# Designing a minibinder against a cupin type-2 domain-containing protein

This site on a cupin type-2 domain-containing protein posed a mixed chemical problem: hydrophobic side chains lay beside charged residues and exposed backbone. A binder had to cover the greasy parts without stranding polar groups that had given up their water. All structures and changes in binding described here came from computation, not experiment.

Target sequence: MGTMKSSTLQVKHSNEPDESRPFTAHGHADIHKIGQGAVMRAVFEPGWRWSVDVAPIAGTKSCQAPHLGYVISGKMIVRMDDGSEQQLGPGDFFHIAPGHDGWVIGDEPCVMVDFAGYEDYAKRRTPAVSSERTREAVPREKH

Starting binder: MSEEERRLERLKRESRRIYRQIRRLEREGDSERTKRRVERLKQELIRVYRKKRKYYEKNGYDFFYFFF

In silico complex, binder last:
Amino acid sequence: MGTMKSSTLQVKHSNEPDESRPFTAHGHADIHKIGQGAVMRAVFEPGWRWSVDVAPIAGTKSCQAPHLGYVISGKMIVRMDDGSEQQLGPGDFFHIAPGHDGWVIGDEPCVMVDFAGYEDYAKRRTPAVSSERTREAVPREKH
Amino acid sequence: MSEEERRLERLKRESRRIYRQIRRLEREGDSERTKRRVERLKQELIRVYRKKRKYYEKNGYDFFYFFF
């Protein structure tokens, strides 16, 4: 057998996303199915702003998704609905609550990864959770 | 591959095609005709995303694309 099952070890390169989702302008978000879930890597080009380039797709005035991620390169301002703002830059880990806008600053793309959707995607991908409970009675592998 | 999965793959290709057309037209300039064409393509792109979202929701997933 030439390949292992994906549940033991999986490695995927960012060049081969499972889906590439362009914004209406100024970049795209790539979805990577990995393990039981999915993660995102996005490229936000100069001039990108969520309330302009993503809001028409989302159908909301501000982003209502939580985020948990890391900035690879570039810079962005995130503004919460309550008016607080903070700049993100390379090397920053971030958690962003629902209810925000964001925009790239400077002339370089902002590139980041986001893991906030991993658990949600994993739960929904396996809707037969009750049937899998009976398989948990399998003894430890001591063959 | 199921017919439903083939339809999803077509929608993914369509969204990329529409975006490339938008980028091409924006390089051509800012005439009123070009602006109207770009706006129509953006509305088409939004409709494609609504169809993709329905697929994920039908299969028990939120379409998680509210990143930032």

The 68-residue binder had two helices and an aromatic C-terminal tail. Each design was compared with its parent, the best design up to that point.

## 1. F64A

F64A, in the tail, was computed to be unfavorable. Phe64 had no steady target contact, and alanine only grazed the target's Ala65 and Tyr121. The binder shifted, and its Tyr61 moved from the target's Tyr121 to Lys123, so the ring may have mattered indirectly, by shaping the tail.

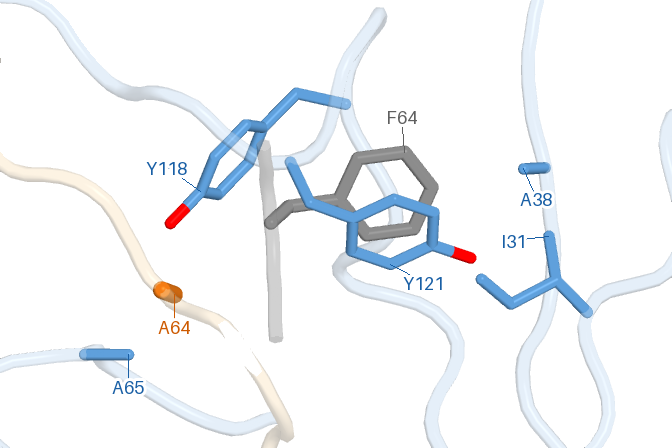
F64A near the target's Ala65 and Tyr121, with the old side chain gray, the new one orange and target residues blue. Only one of the repeated predictions is pictured each time, with dashes for its possible hydrogen bonds; the description keeps to bonds found in a majority of the models.

## 2. I46N

With I46N in helix 2, the design was expected to be a much weaker binder. Ile46 had rested on the target's Pro56, while the variant had no reliable docked structure. A polar amide was probably a poor substitute against proline's hydrocarbon ring.

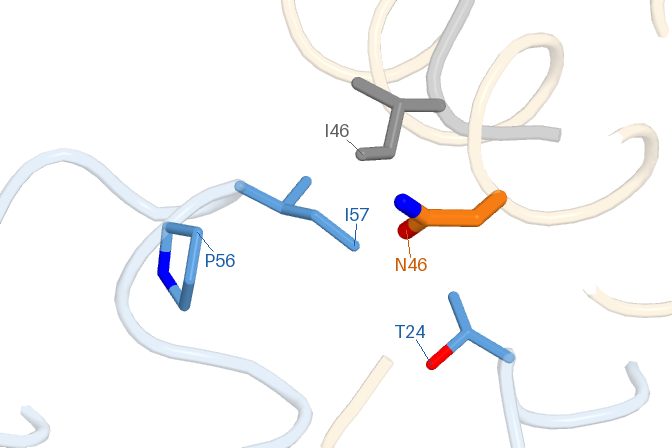
I46N with the target's Thr24, Pro56 and Ile57.

## 3. Y56F, D62E, F66L and F68H

Together, Y56F, D62E, F66L and F68H were computed to be strongly unfavorable, leaving the binding mode uncertain. Tyr56 had hydrogen-bonded to the target's Glu19, and Phe68 had nestled against its Phe44, His67 and Met112. Putting polar histidine in that largely hydrophobic spot may have hurt, but no mutation could be singled out.

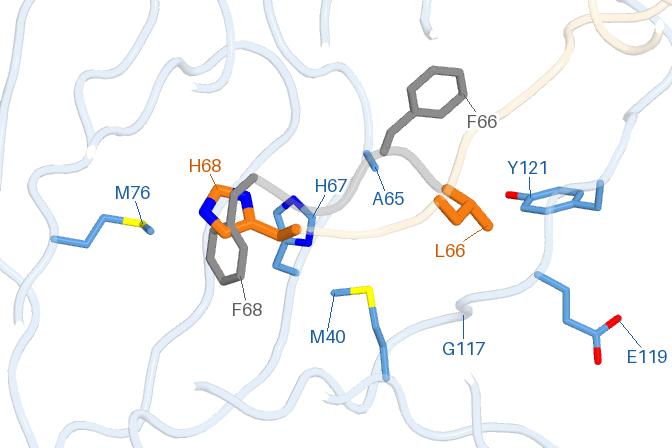
F68H and F66L near the target's Met40, His67, Met76 and Tyr121.

## 4. Y19F

Y19F, in helix 1, gave an expected weaker binder. Tyr19 had lain against the target's Pro22 and hydrogen-bonded to its Gly27 backbone. Phenylalanine instead sat along target residues Pro17 to Ser20, and the shifted binder lost Ile46's contact with the target's Pro56. The hydroxyl apparently helped hold the helices in register.

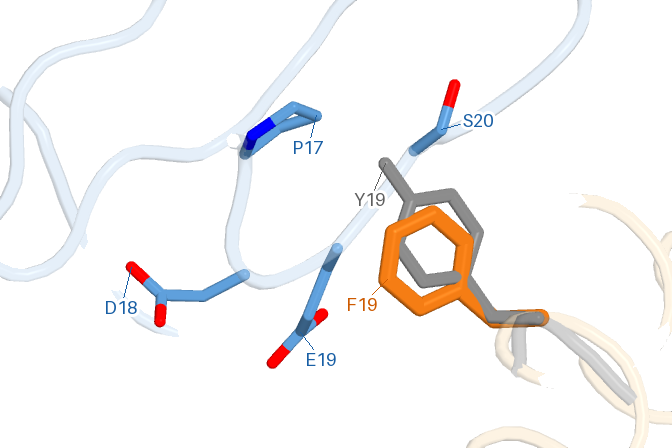
Y19F with the target's Pro17 to Ser20, the old binder overlaid on the new pose.

## 5. L45I, Y49W, Y56S and Y65E

The combination of L45I, Y49W, Y56S and Y65E was computed to be highly unfavorable, with no dependable pose. Tyr49 in helix 2 had fitted against the target's Arg21, Pro22 and Ile57, hydrogen-bonding to the Pro22 backbone. Tryptophan may have fitted poorly there, though the other mutations clouded the cause.

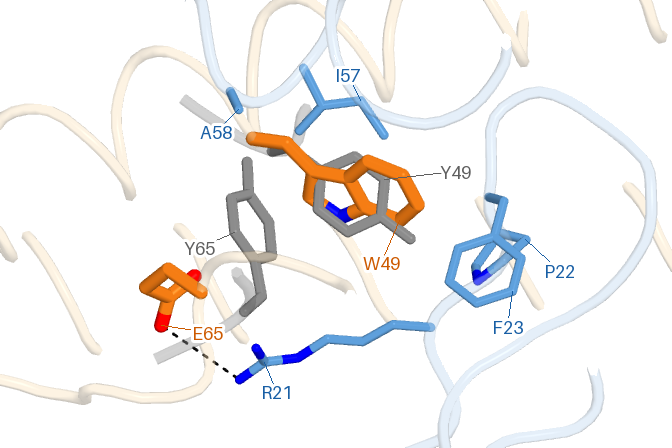
Y49W and Y65E, with the target's Arg21, Pro22 and Ile57.

## 6. Y19F, K52D, F63Q and F64Y

A much weaker binder was expected from Y19F, K52D, F63Q and F64Y. The complex could not be modelled with confidence. Besides removing the Tyr19 hydroxyl, the set replaced Lys52's salt bridge to the target's Glu19 with a potentially repulsive acid, and removed the Phe63 ring from the target's Arg21.

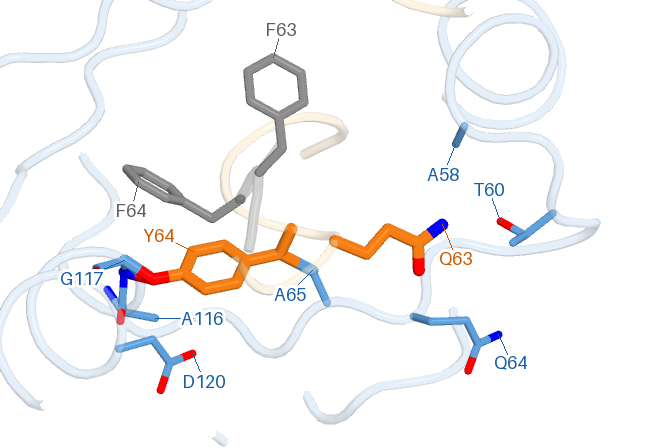
F64Y and F63Q near the target's Ala58, Gln64 and Ala65.

## 7. L45W

L45W, in helix 2, was computed to be severely unfavorable. Leu45 had only brushed the target's Phe23 and Thr24, yet the variant found no convincing pose. There may have been too little room for an indole.

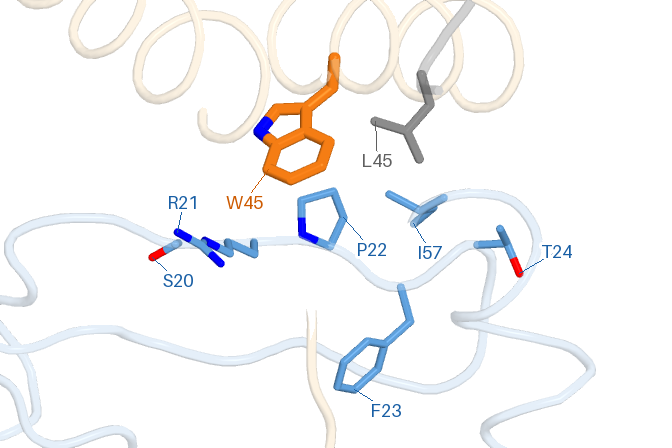
L45W with the target's Pro22, Phe23 and Thr24.

## 8. Y56F

Alone, Y56F was expected to make a weaker binder. The hydrogen bond from helix 2 to the target's Glu19 disappeared, and phenylalanine only skimmed the target's Arg21, which also lost contact with the binder's Tyr49. This charged patch seemed to prefer a ring with a polar tip.

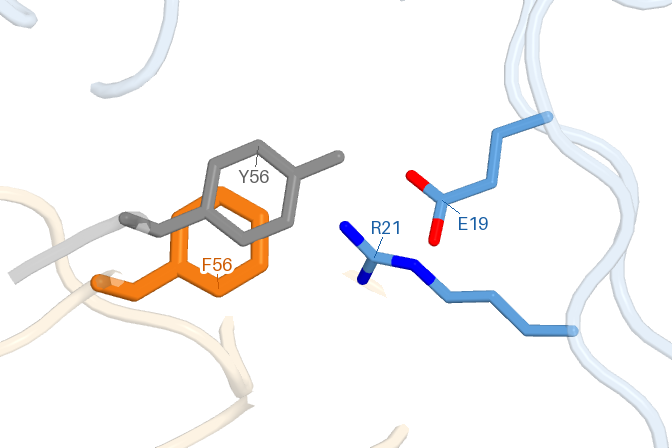
Y56F with the target's Glu19 and Arg21.

## 9. Y49K, Y56K, F66L and F68Y

Y49K, Y56K, F66L and F68Y proved strongly unfavorable in the computation, and no trustworthy pose emerged. Helix 2 lost both interface tyrosines, while position 68 brought a hydroxyl to a mostly nonpolar site. Either could have contributed.

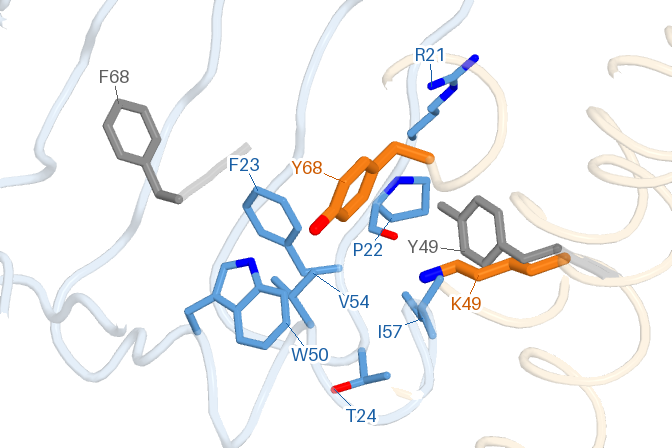
F68Y and Y49K, overlaid on the earlier design's pose, with the target's Pro22, Trp50 and Ile57.

## 10. S15A

S15A, in helix 1, was computed to be favorable and became the parent. Both serine and alanine made only glancing contact with the target's Pro22. Elsewhere, the binder's Phe66 reached the target's Ile57, while Tyr61 left the target's Tyr121. Alanine's greater helix propensity may explain more than these contacts did.

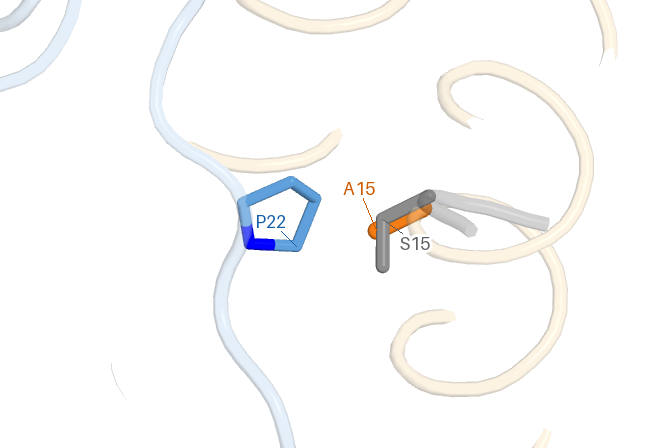
S15A beside the target's Pro22.

## 11. Y61K

Y61K left expected binding essentially unchanged and was not kept. Lysine lay against the target's Arg124 as tyrosine had, so this loop position apparently needed no ring. The binder's Phe66 gained packing on the target's Ile31, Ala38 and Gly117, perhaps offsetting Tyr56's lost hydrogen bonds to the target's Glu19 and Arg21.

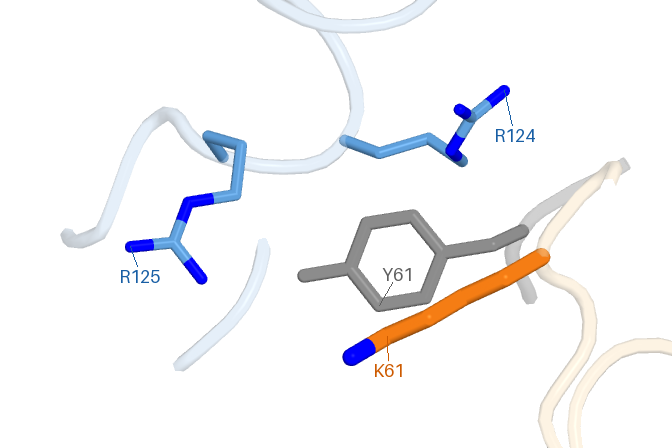
Y61K with the target's Arg124 and Arg125.

## 12. Y65H

The tail mutation Y65H was computed to be unfavorable. In this parent, Tyr65 leaned on the target's Tyr121, whereas histidine sat against the target's Gly117. The smaller, more polar ring probably covered the surface less well.

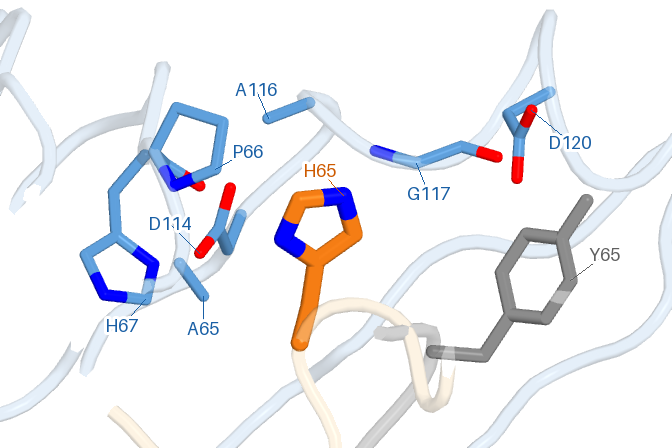
Y65H with the target's Pro66, Gly117 and Asp120.

## 13. R16V, I22K, Y61K and F64A

Combining R16V, I22K, Y61K and F64A produced an expected stronger binder, which became the parent. In helix 1, Val16 settled on the target's Ser20, which arginine had hardly reached, and Lys22 hydrogen-bonded to the target's Thr24 backbone, where isoleucine had no steady contact. Lys61 stayed on the target's Arg124, while Ala64 gave up the packing that Phe64 had in this parent, on the target's Ala65, Pro66 and Gly117.

The pose shifted, bringing the binder's Phe63, Tyr65 and Phe66 onto the target's Ile57, Pro66 and Ile31, respectively. Tyr49 lost some packing, and Tyr56 its bond to the target's Glu19. No mutation could claim the credit, but F64A, unfavorable alone in design 1, was evidently tolerable in this context.

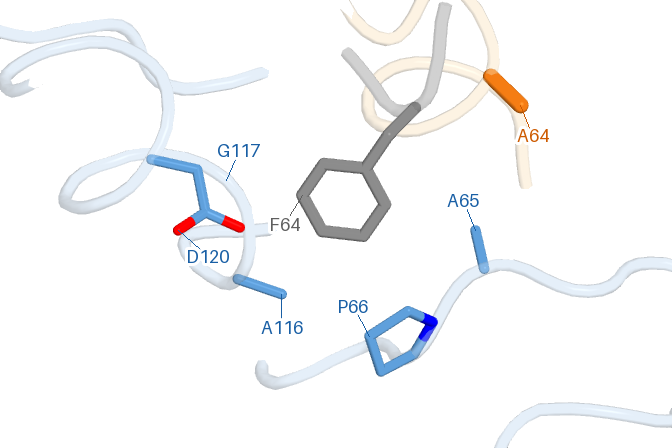
F64A with the target's Ala65, Pro66 and Gly117.

## 14. V38I

V38I, in helix 2, was computed to be about neutral and was dropped. Neither side chain had a steady target contact, so the extra carbon probably had little to offer.

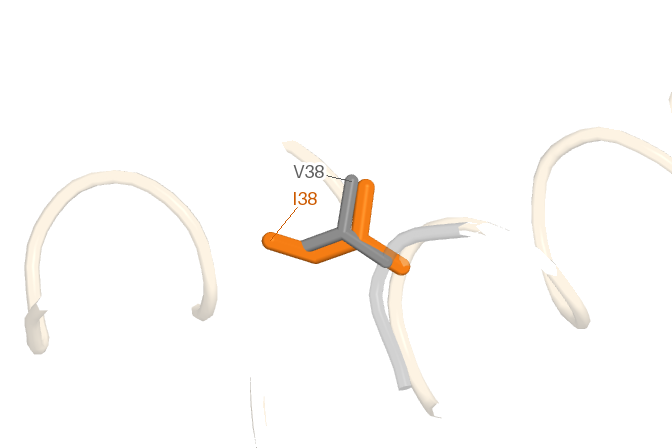
V38I, with no target residue close enough to show.

## 15. K42E, D62Y, F63Y and F66I

With K42E, D62Y, F63Y and F66I, a weaker binder was expected. Lys42 had contacted the target's Thr24, Phe63 its Ile57 and Arg21 backbone, and Phe66 its Ile31 and Tyr121. In the shifted pose, every new side chain made only light contact, suggesting a generally looser fit.

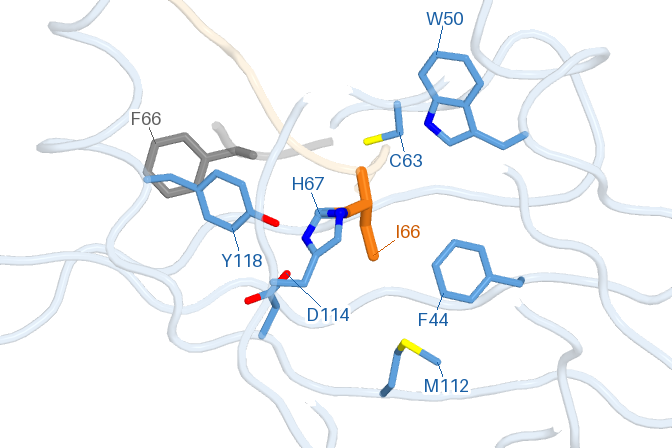
F66I near the target's Trp50, Cys63 and His67, the old binder overlaid on the new pose.

## 16. R23K

R23K, in helix 1, made no real difference to computed binding, so the parent stayed. Lysine preserved arginine's salt bridge to the target's Glu45, suggesting that either cation would serve.

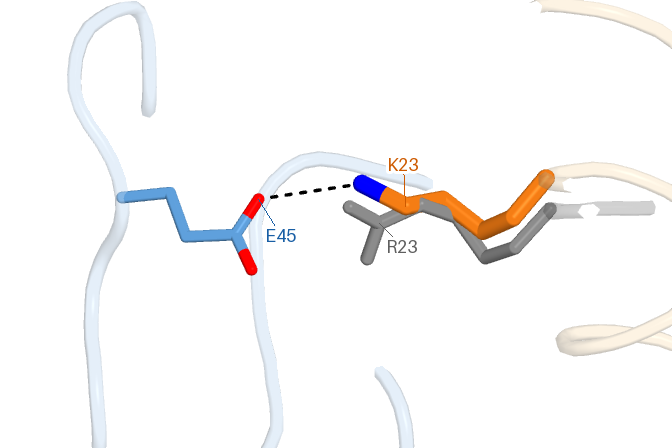
R23K with the target's Glu45.

## 17. Y19V, K22L, R23N and R53Y

Y19V, K22L, R23N and R53Y were computed to be very unfavorable, with no credible docking. In the parent, Tyr19 bonded to the target backbone at His26 and Gly27, Lys22 at Thr24, and Arg53 at Ile57 and Ala58, while Arg23 paired with the target's Glu45. Stripping these polar anchors together was the likely cause.

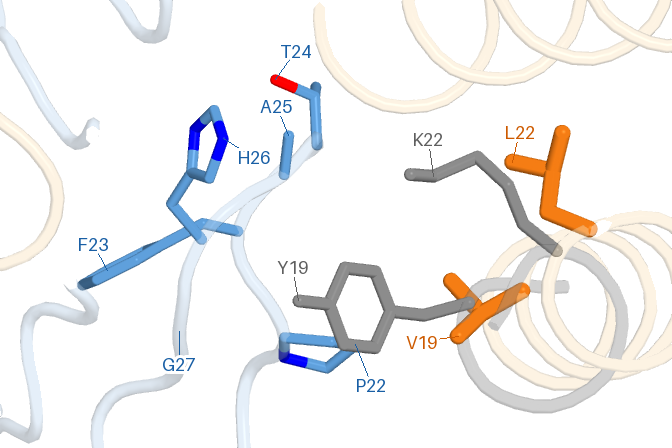
Y19V and K22L with the target's Pro22 to Gly27.

## 18. K22I, S31G, E44R and K52M

The design carrying K22I, S31G, E44R and K52M was expected to be a weaker binder. Ile22 lost the hydrogen bond to the target's Thr24 backbone, and Met52 the salt bridge to its Glu19. These losses apparently outweighed any relief from removing a positive charge near the target's Arg21. Binder positions 31 and 44 had no steady target contact before or after.

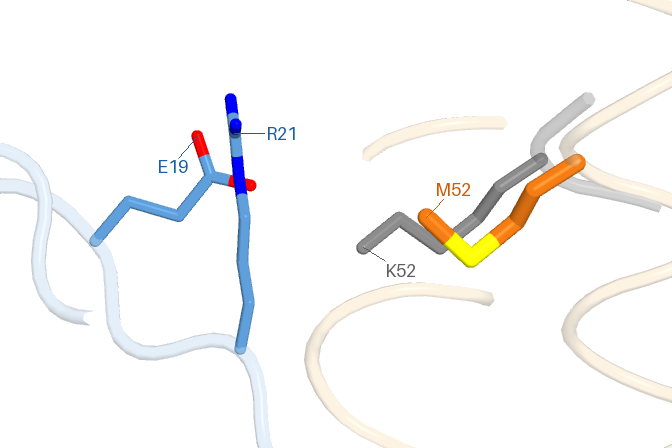
K52M with the target's Glu19 and Arg21.

## 19. S2T

S2T, at the N-terminus, was computed to be effectively neutral and was not adopted. Neither residue engaged the target steadily.

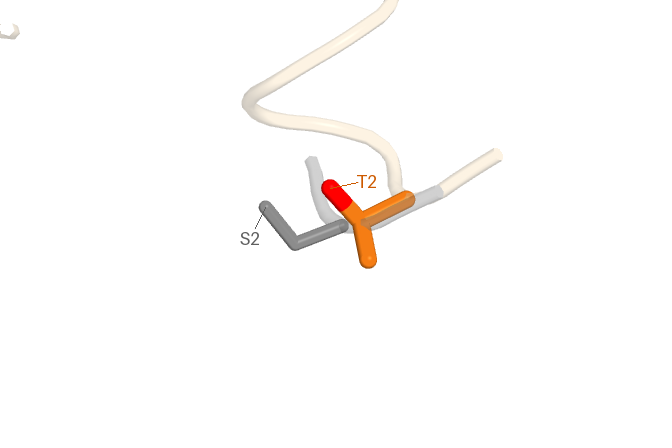
S2T, with no target residue near enough to draw.

## The resulting binder

Design 13 was the best overall, carrying S15A, R16V, I22K, Y61K and F64A. It was expected to be a much stronger binder than the starting design, with a confidently modelled interface.

Final binder: MSEEERRLERLKREAVRIYRQKRRLEREGDSERTKRRVERLKQELIRVYRKKRKYYEKNGKDFAYFFF

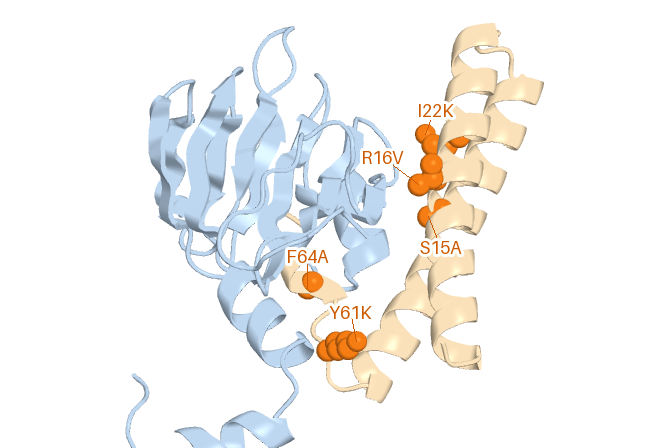
The final complex, with the target pale blue, the binder pale orange and side chains differing from the start as orange spheres.

## What the predictions favored

The predictions favored hydrophobic packing framed by polar anchors. On the helices, that meant nonpolar Ile46 against the target's Pro56, and tyrosines at 19, 49 and 56, hydrogen-bonding to the target's Gly27 backbone, Pro22 backbone and Arg21, respectively. Alanine was preferred to serine at 15.

In the tail, the best design placed Phe68 among the target's Phe44, His67, Met76, Phe94, Ile96 and Met112, with Phe63, Tyr65, Phe66 and Phe67 covering neighboring surface. Lysine or arginine at 23 met the target's Glu45, Lys12 and Lys52 met its Glu19, and Lys22 and Arg53 reached its backbone. Several of these roles rested on modelled contacts or grouped mutations alone.

The predictions argued against tryptophan at 45, asparagine at 46, histidine at 65, removing the hydroxyl at 19 or 56, and replacing several anchors at once.